# Side-chain replacements in an antibody Fv against a DUF2249 protein

A lone phenylalanine was the only aromatic residue at the binding site on the target, a DUF2249 domain-containing protein from Actinomycetes. It sat on a strand, sharing the site with an alanine-rich helix, a hydrophobic loop, a glutamate and a tail ending in paired cysteines.

Target sequence: MLESGVARTDLDVRGLPRERRHALITAAVDALVPGEGFVLANDHDPVHLRTLLAERYPGQLTWEYLAEGPALWRVMIGRQACC

Starting Fv: VH: QVQLQQSGADLVRPGASVKLSCTASGFSLRFNAIHWVKQRPEQGLEWIGRIVPVLRTTKYAPKFQDKATLTADTSSNTAYLQLSSLTSEDTAVYYCGRSNNLDSWGQGTTLTVSS VL: DIVMTQSQKLMSTSVGDRVSITCKASQIVNKYLAWYQQKPGQSPKPLIYLASNRHTGVPDRFTGSGSGTDFTLTINNVQSDDLADYFCLQVYSVPFTFGAGTKLELK

Nothing was measured at the bench; all structures and outcomes were computed predictions. Binder residues carry HC (heavy chain) or LC (light chain), and all others belong to the target. Numbering is sequential along each chain, without an antibody scheme.

At the start, the HC loops covered target Leu24, Ala27, Ala28 and Ala31 on the helix and reached Glu36 and Phe38 on the strand. The LC met loop residues Val33 and Pro34, along with Gln60, Arg79 and the tail.

## 1. LC V91M

LC V91M made predicted binding much weaker. LC Val91, in CDR-L3, had only grazed target Val33, and the variant could not be placed reliably. So slight a contact did not explain the loss, though the longer methionine may have disturbed packing within the Fv.

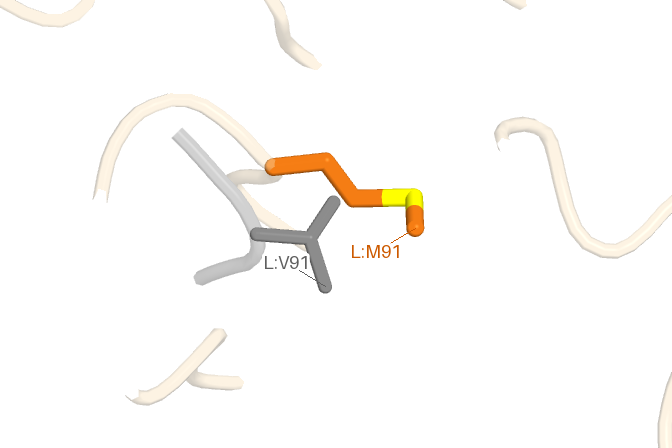
LC V91M, with the old side chain gray and the new one orange; target residues, blue in other close-ups, are too distant to appear. Throughout, dashed lines are the polar contacts of just the one model drawn; the text goes by what most predictions agree on, which may be fewer bonds.

## 2. HC F31Y/L55W

With HC F31Y/L55W, the Fv was far less likely to bind, by the model. HC Phe31 in CDR-H1 had rested on target Leu24 and Ala27, and HC Leu55 in CDR-H2 on Ala28 and Phe38. No dependable complex emerged. An added hydroxyl or a bulky indole could have fitted this nonpolar surface poorly, but the pair did not separate their effects.

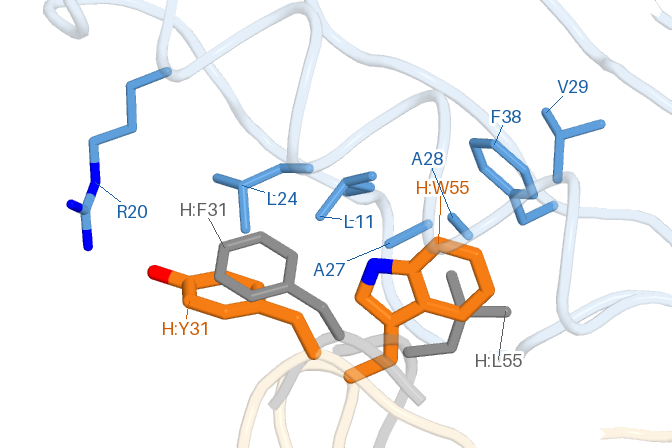
HC F31Y/L55W laid onto the baseline pose, with target Leu11, Arg20, Leu24, Ala27, Ala28, Val29 and Phe38.

## 3. HC F31L/L55E

Predicted binding was sharply reduced by HC F31L/L55E. The same helix and strand contacts were at stake, and the binding mode became uncertain. Burying a carboxylate against target Ala28 and Phe38 was a plausible cost, although neither replacement was tested alone.

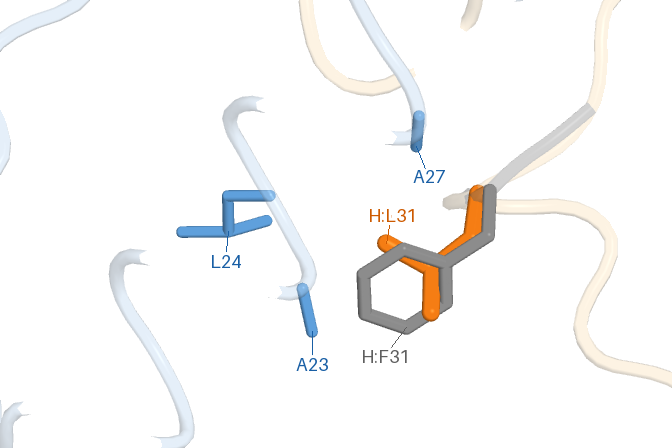
HC F31L laid onto the baseline pose, beside target Ala23, Leu24 and Ala27.

## 4. LC Y32R/V94G

LC Y32R/V94G was expected to hurt badly. LC Tyr32 in CDR-L1 had lain against target Pro34 and hydrogen-bonded to Gln60 and Arg79, while LC Val94 in CDR-L3 brushed Val33. The model found no convincing arrangement for the variant. Arginine may have repelled target Arg79, and glycine may have loosened CDR-L3.

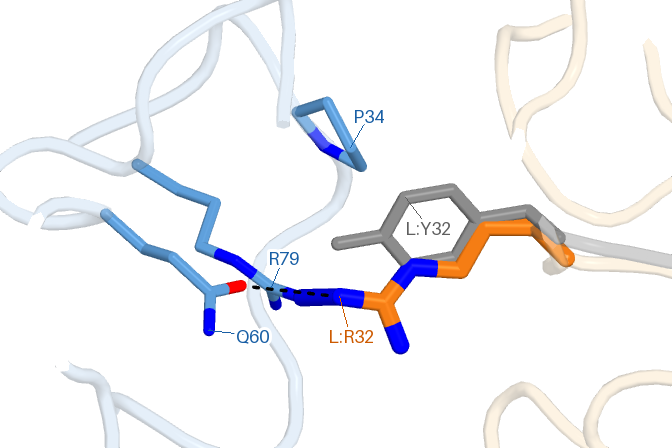
LC Y32R with target Pro34, Gln60 and Arg79.

## 5. LC Y92V

LC Y92V gave much stronger predicted binding and became the baseline. In CDR-L3, LC Tyr92 had leaned on target Pro34, whereas valine settled against Cys82. CDR-L1 also gained packing, with LC Ile28 on target Cys83 and both LC Asn30 and LC Tyr32 on Cys82. Removing the large ring probably let the tail nestle against the LC.

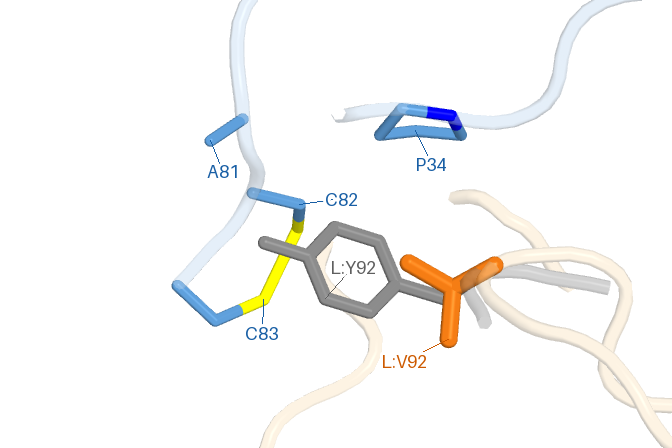
LC Y92V with target Pro34, Ala81, Cys82 and Cys83.

## 6. LC V94L

Predicted binding improved with LC V94L, which was carried forward. LC Val94 had scarcely reached target Val33 and Glu36, but leucine packed against Val33. Its extra length apparently closed a gap between nonpolar side chains.

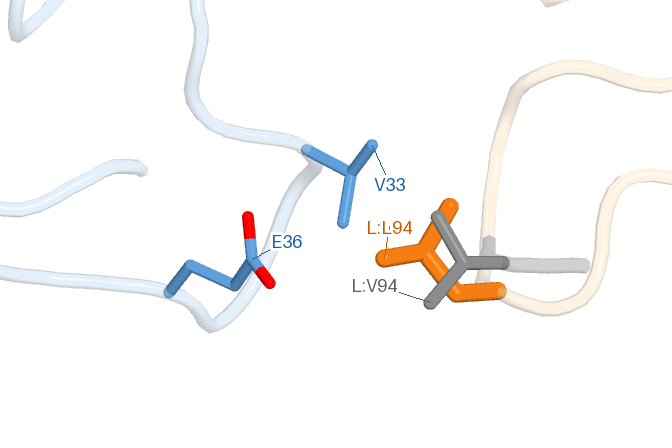
LC V94L with target Val33 and Glu36.

## 7. HC L55F

HC L55F left the Fv far less likely to bind, by the model. Phenylalanine kept the contact with target Phe38 but traded Ala28 for Asp10. Elsewhere, HC Phe31 lost target Ala23, and target Ala31 lost both its packing with HC Val52 and its backbone hydrogen bond from HC Arg50. The ring seemed to lever the HC away from the helix.

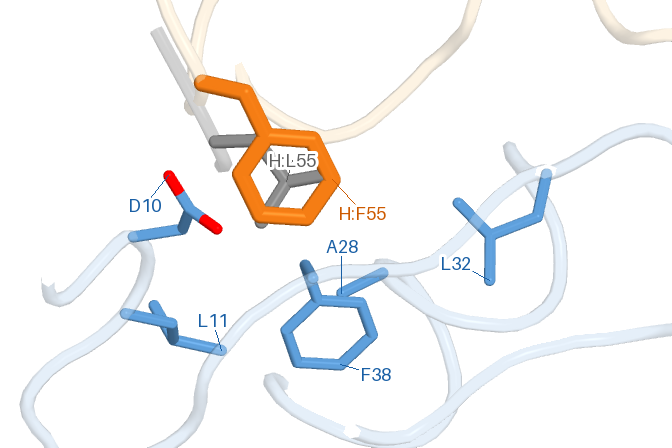
HC L55F with target Asp10, Leu11, Ala28, Leu32 and Phe38.

## 8. LC Y32I

Predicted binding was weaker with LC Y32I. Tyrosine had covered target Pro34 and Cys82 and hydrogen-bonded to Gln60 and Arg79; isoleucine merely skimmed Pro34 and Cys82. A short, branched hydrocarbon may have been a poor match for this partly polar patch.

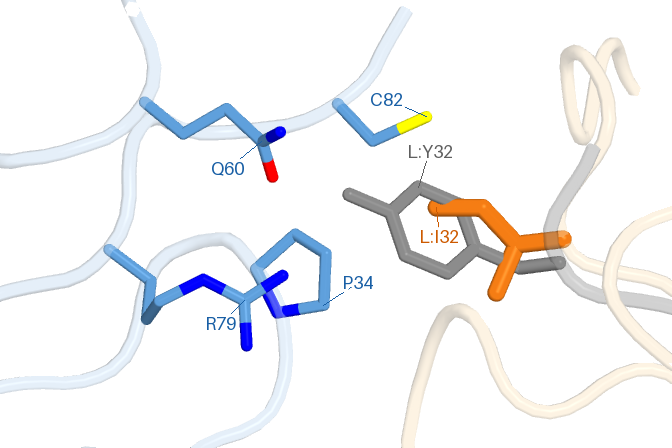
LC Y32I with target Pro34, Gln60, Arg79 and Cys82.

## 9. HC V52A / LC Y32F

Together, HC V52A / LC Y32F greatly reduced predicted binding. HC Val52 in CDR-H2 had packed against target Ala31, which alanine hardly reached. LC Phe32 rested on target Gln60, without the tyrosine's hydrogen bonds or its packing on Pro34 and Cys82. HC Leu55 gained target Ala31 and Leu32, while HC Lys59 lost a salt bridge to Glu36. Either the thinner helix packing or the missing hydroxyl could have been responsible.

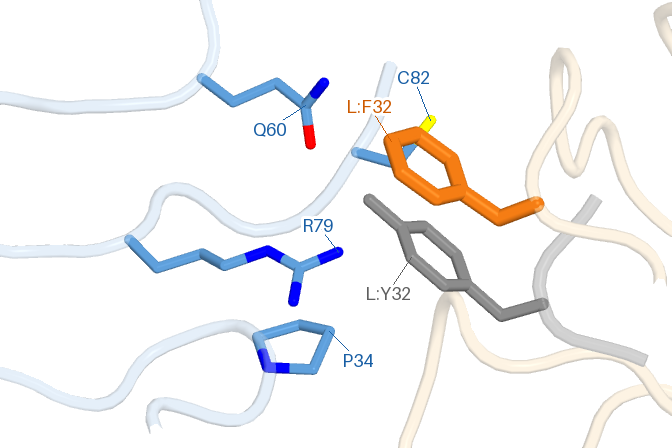
LC Y32F with target Pro34, Gln60, Arg79 and Cys82.

## 10. HC R50H

HC R50H was expected to hurt. HC Arg50 in CDR-H2 had formed a salt bridge with target Glu36 and a hydrogen bond to the Ala31 backbone. Histidine, shorter and mostly neutral, only grazed Ala31 and Val33, suggesting that reach and charge mattered. HC Ala33 also lost target Ala31, LC Ile28 lost Cys83, and LC Tyr32 gave up its bond to Arg79 while gaining Ala81.

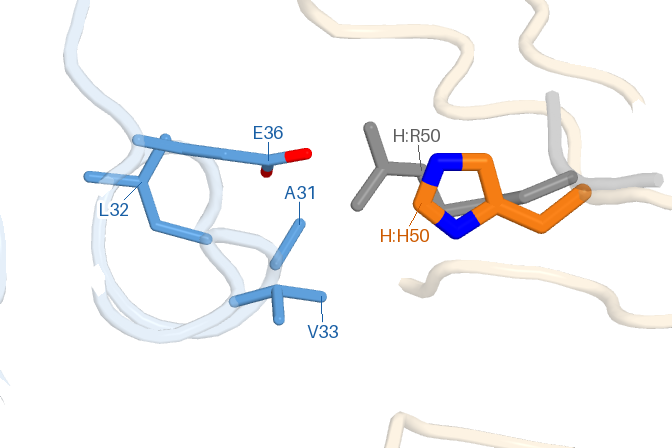
HC R50H with target Ala31, Leu32, Val33 and Glu36.

## 11. HC V52N / LC F96R

The model judged HC V52N / LC F96R far less likely to bind. HC Val52 had covered target Ala31, and LC Phe96 in CDR-L3 had covered Val33. The variant had no trustworthy pose, perhaps because an amide and a charged group would have to shed water against side chains offering no polar partner.

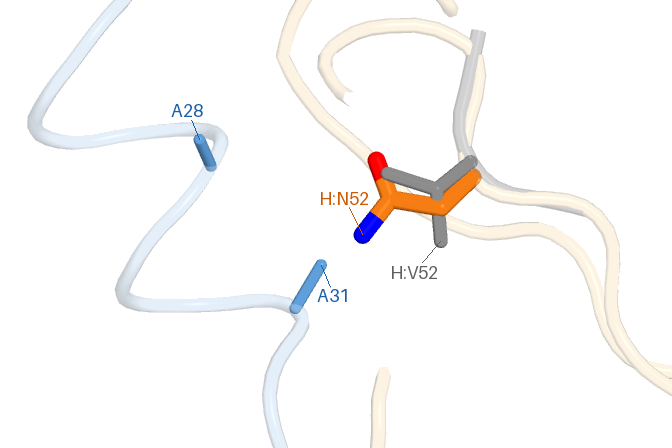
HC V52N laid onto the baseline pose, with target Ala28 and Ala31.

## 12. HC R30L/F31L

Predicted binding was stronger with HC R30L/F31L, and both replacements entered the baseline. HC Arg30 in CDR-H1 had sat near the like charge of target Arg20, whereas leucine packed against Leu24. HC Leu31 retained the phenylalanine's contacts with target Ala23, Leu24 and Ala27. Exchanging repulsion for nonpolar packing was a likely explanation, though neither replacement was isolated. The gain came despite loss of the salt bridge from HC Lys59 to target Glu36.

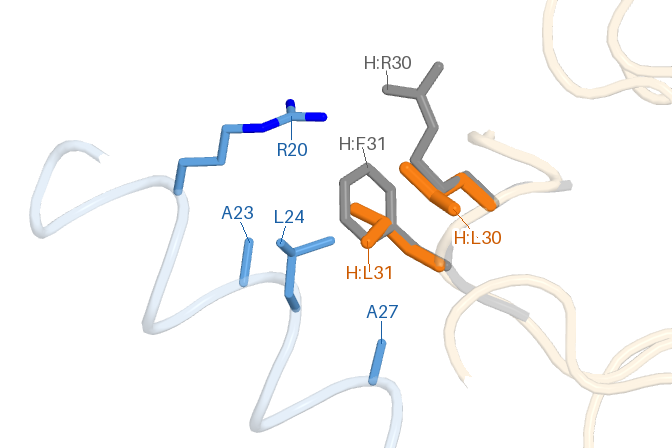
HC R30L/F31L with target Arg20, Ala23, Leu24 and Ala27.

## 13. LC V29I/L94F

LC V29I/L94F left predicted binding essentially unchanged and was not kept. In CDR-L1, LC Val29 had brushed target Cys83, and isoleucine stayed at the fringe of Cys82 and Cys83. LC Phe94 held the leucine's contact with target Val33 and added Glu36. The larger side chains appeared to fit, without net benefit.

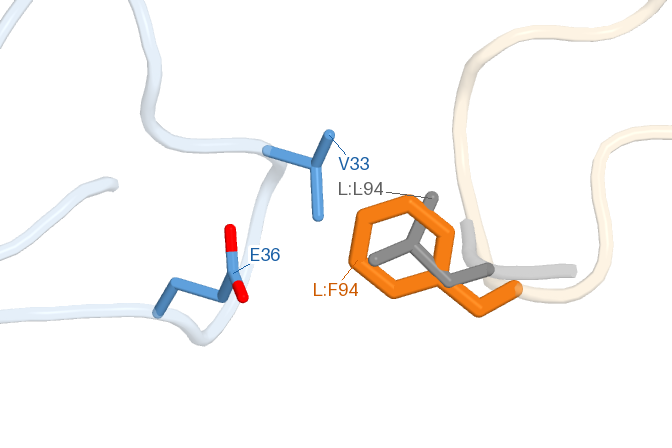
LC L94F with target Val33 and Glu36.

## 14. HC R50Y

HC R50Y reduced predicted binding. Tyrosine lay against target Val33 and hydrogen-bonded to Glu36, replacing the arginine's salt bridge and its bond to the Ala31 backbone. HC Lys59 regained its bridge to target Glu36, and LC Tyr32 picked up Ala81 but lost its bond to Arg79. LC Ile28 and LC Asn30 lost their packing on the tail. As with histidine, removing arginine seemed to unsettle the LC contacts too.

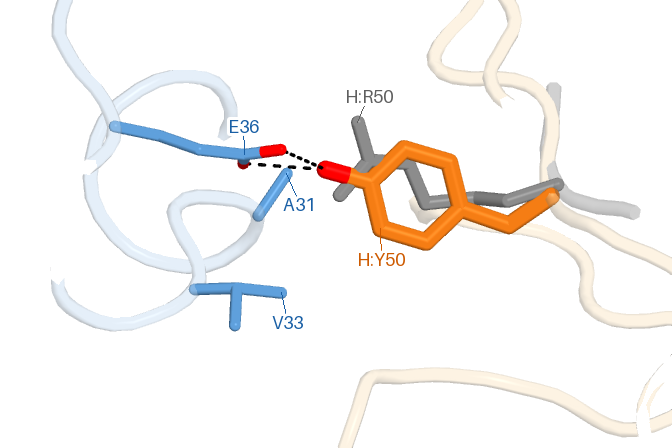
HC R50Y with target Ala31, Val33 and Glu36.

## 15. LC Y32Q

Predicted binding was about the same with LC Y32Q, so the baseline kept tyrosine. Glutamine only lightly touched target Pro34 and Arg79, without the former hydrogen bonds. LC Val92 gained target Pro34, while LC Asn30 lost Cys82. The tyrosine's bonds therefore looked dispensable. Glutamine's polarity may have suited this patch better than isoleucine's hydrocarbon, though the contacts did not settle this.

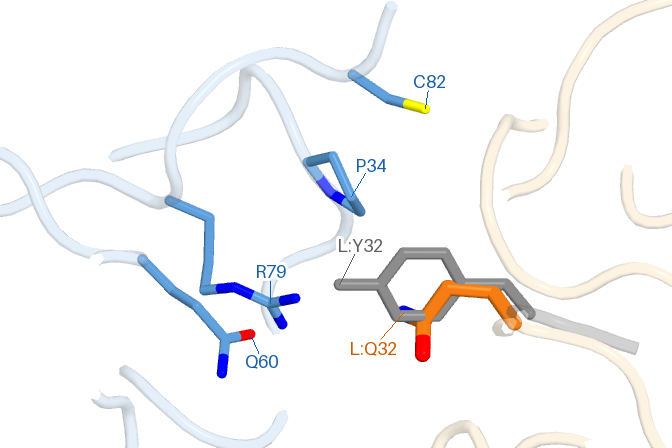
LC Y32Q with target Pro34, Gln60, Arg79 and Cys82.

## 16. HC L31I / LC Y32W

HC L31I / LC Y32W weakened predicted binding. HC Ile31 kept target Ala27 but lost Ala23 and Leu24, and LC Trp32 made only glancing contact with Pro34, Gln60 and Arg79. LC Ile28, LC Asn30 and LC Val92 all lost their tail packing. Branching near the backbone may have limited the isoleucine's reach, and the indole may have displaced the tail; their shares were unresolved.

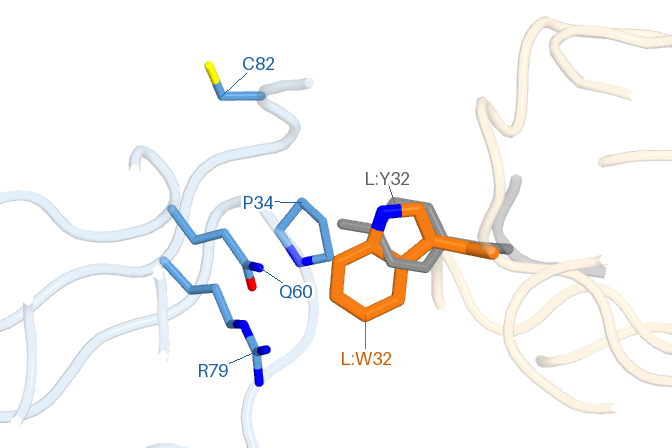
LC Y32W with target Pro34, Gln60, Arg79 and Cys82.

## 17. HC L55W

On its own, HC L55W was expected to hurt severely. Tryptophan kept target Ala28 but lost Phe38, the pose shifted, and LC Val92 gained Pro34. As with phenylalanine, an aromatic ring appeared too large for the space between helix and strand.

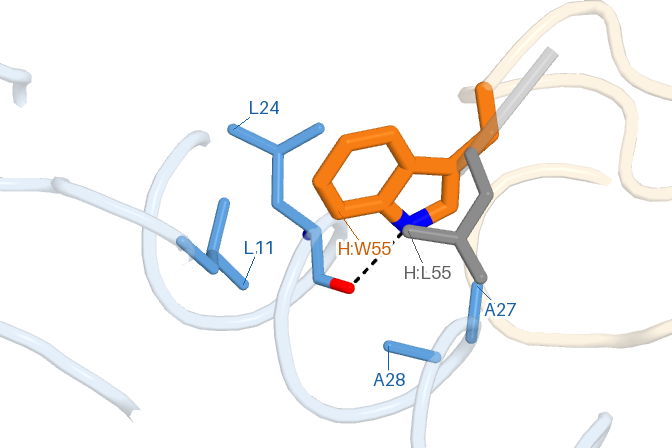
HC L55W, with the old binder laid onto the new pose, beside target Leu11, Leu24, Ala27 and Ala28.

## The best design and what the predictions favored

The best design combined HC R30L/F31L with LC Y92V/V94L. Its interface was modelled with confidence, and its predicted binding was much stronger than at the start.

Final Fv: VH: QVQLQQSGADLVRPGASVKLSCTASGFSLLLNAIHWVKQRPEQGLEWIGRIVPVLRTTKYAPKFQDKATLTADTSSNTAYLQLSSLTSEDTAVYYCGRSNNLDSWGQGTTLTVSS VL: DIVMTQSQKLMSTSVGDRVSITCKASQIVNKYLAWYQQKPGQSPKPLIYLASNRHTGVPDRFTGSGSGTDFTLTINNVQSDDLADYFCLQVVSLPFTFGAGTKLELK

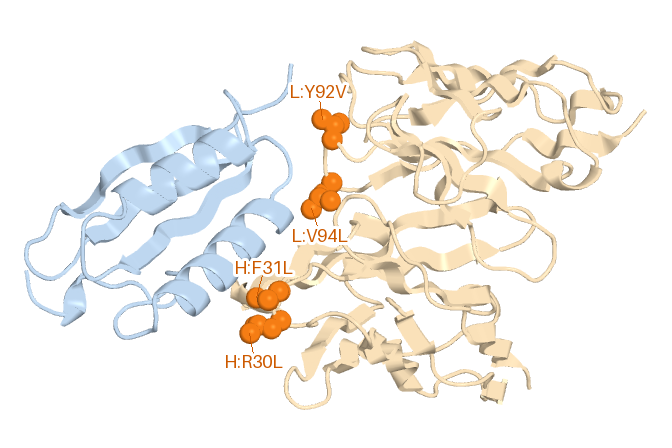
The final complex, with the target pale blue, the binder pale orange and side chains that differ from the start as orange spheres.

Along the target helix, the predictions favored modest aliphatic side chains: HC Leu30, HC Leu31, HC Val52 and HC Leu55, alongside the unvaried HC Val54. Polar anchoring came from the long, positive HC Arg50, which linked target Glu36 to the Ala31 backbone. HC Asn100, also unvaried, bonded to the backbone of target Asp30, Ala31 and Leu32.

At the target loop and tail, they favored hydrophobic LC Leu94 and LC Phe96 over Val33, a compact LC Val92 beside Cys82, and an uncharged polar residue, tyrosine or glutamine, at LC position 32. They disfavored aromatic rings at HC position 55, histidine or tyrosine in place of HC Arg50, and methionine at LC position 91. Less certainly, since the evidence came from paired replacements, they also argued against charges on the nonpolar patches and positive side chains near target Arg20 or Arg79.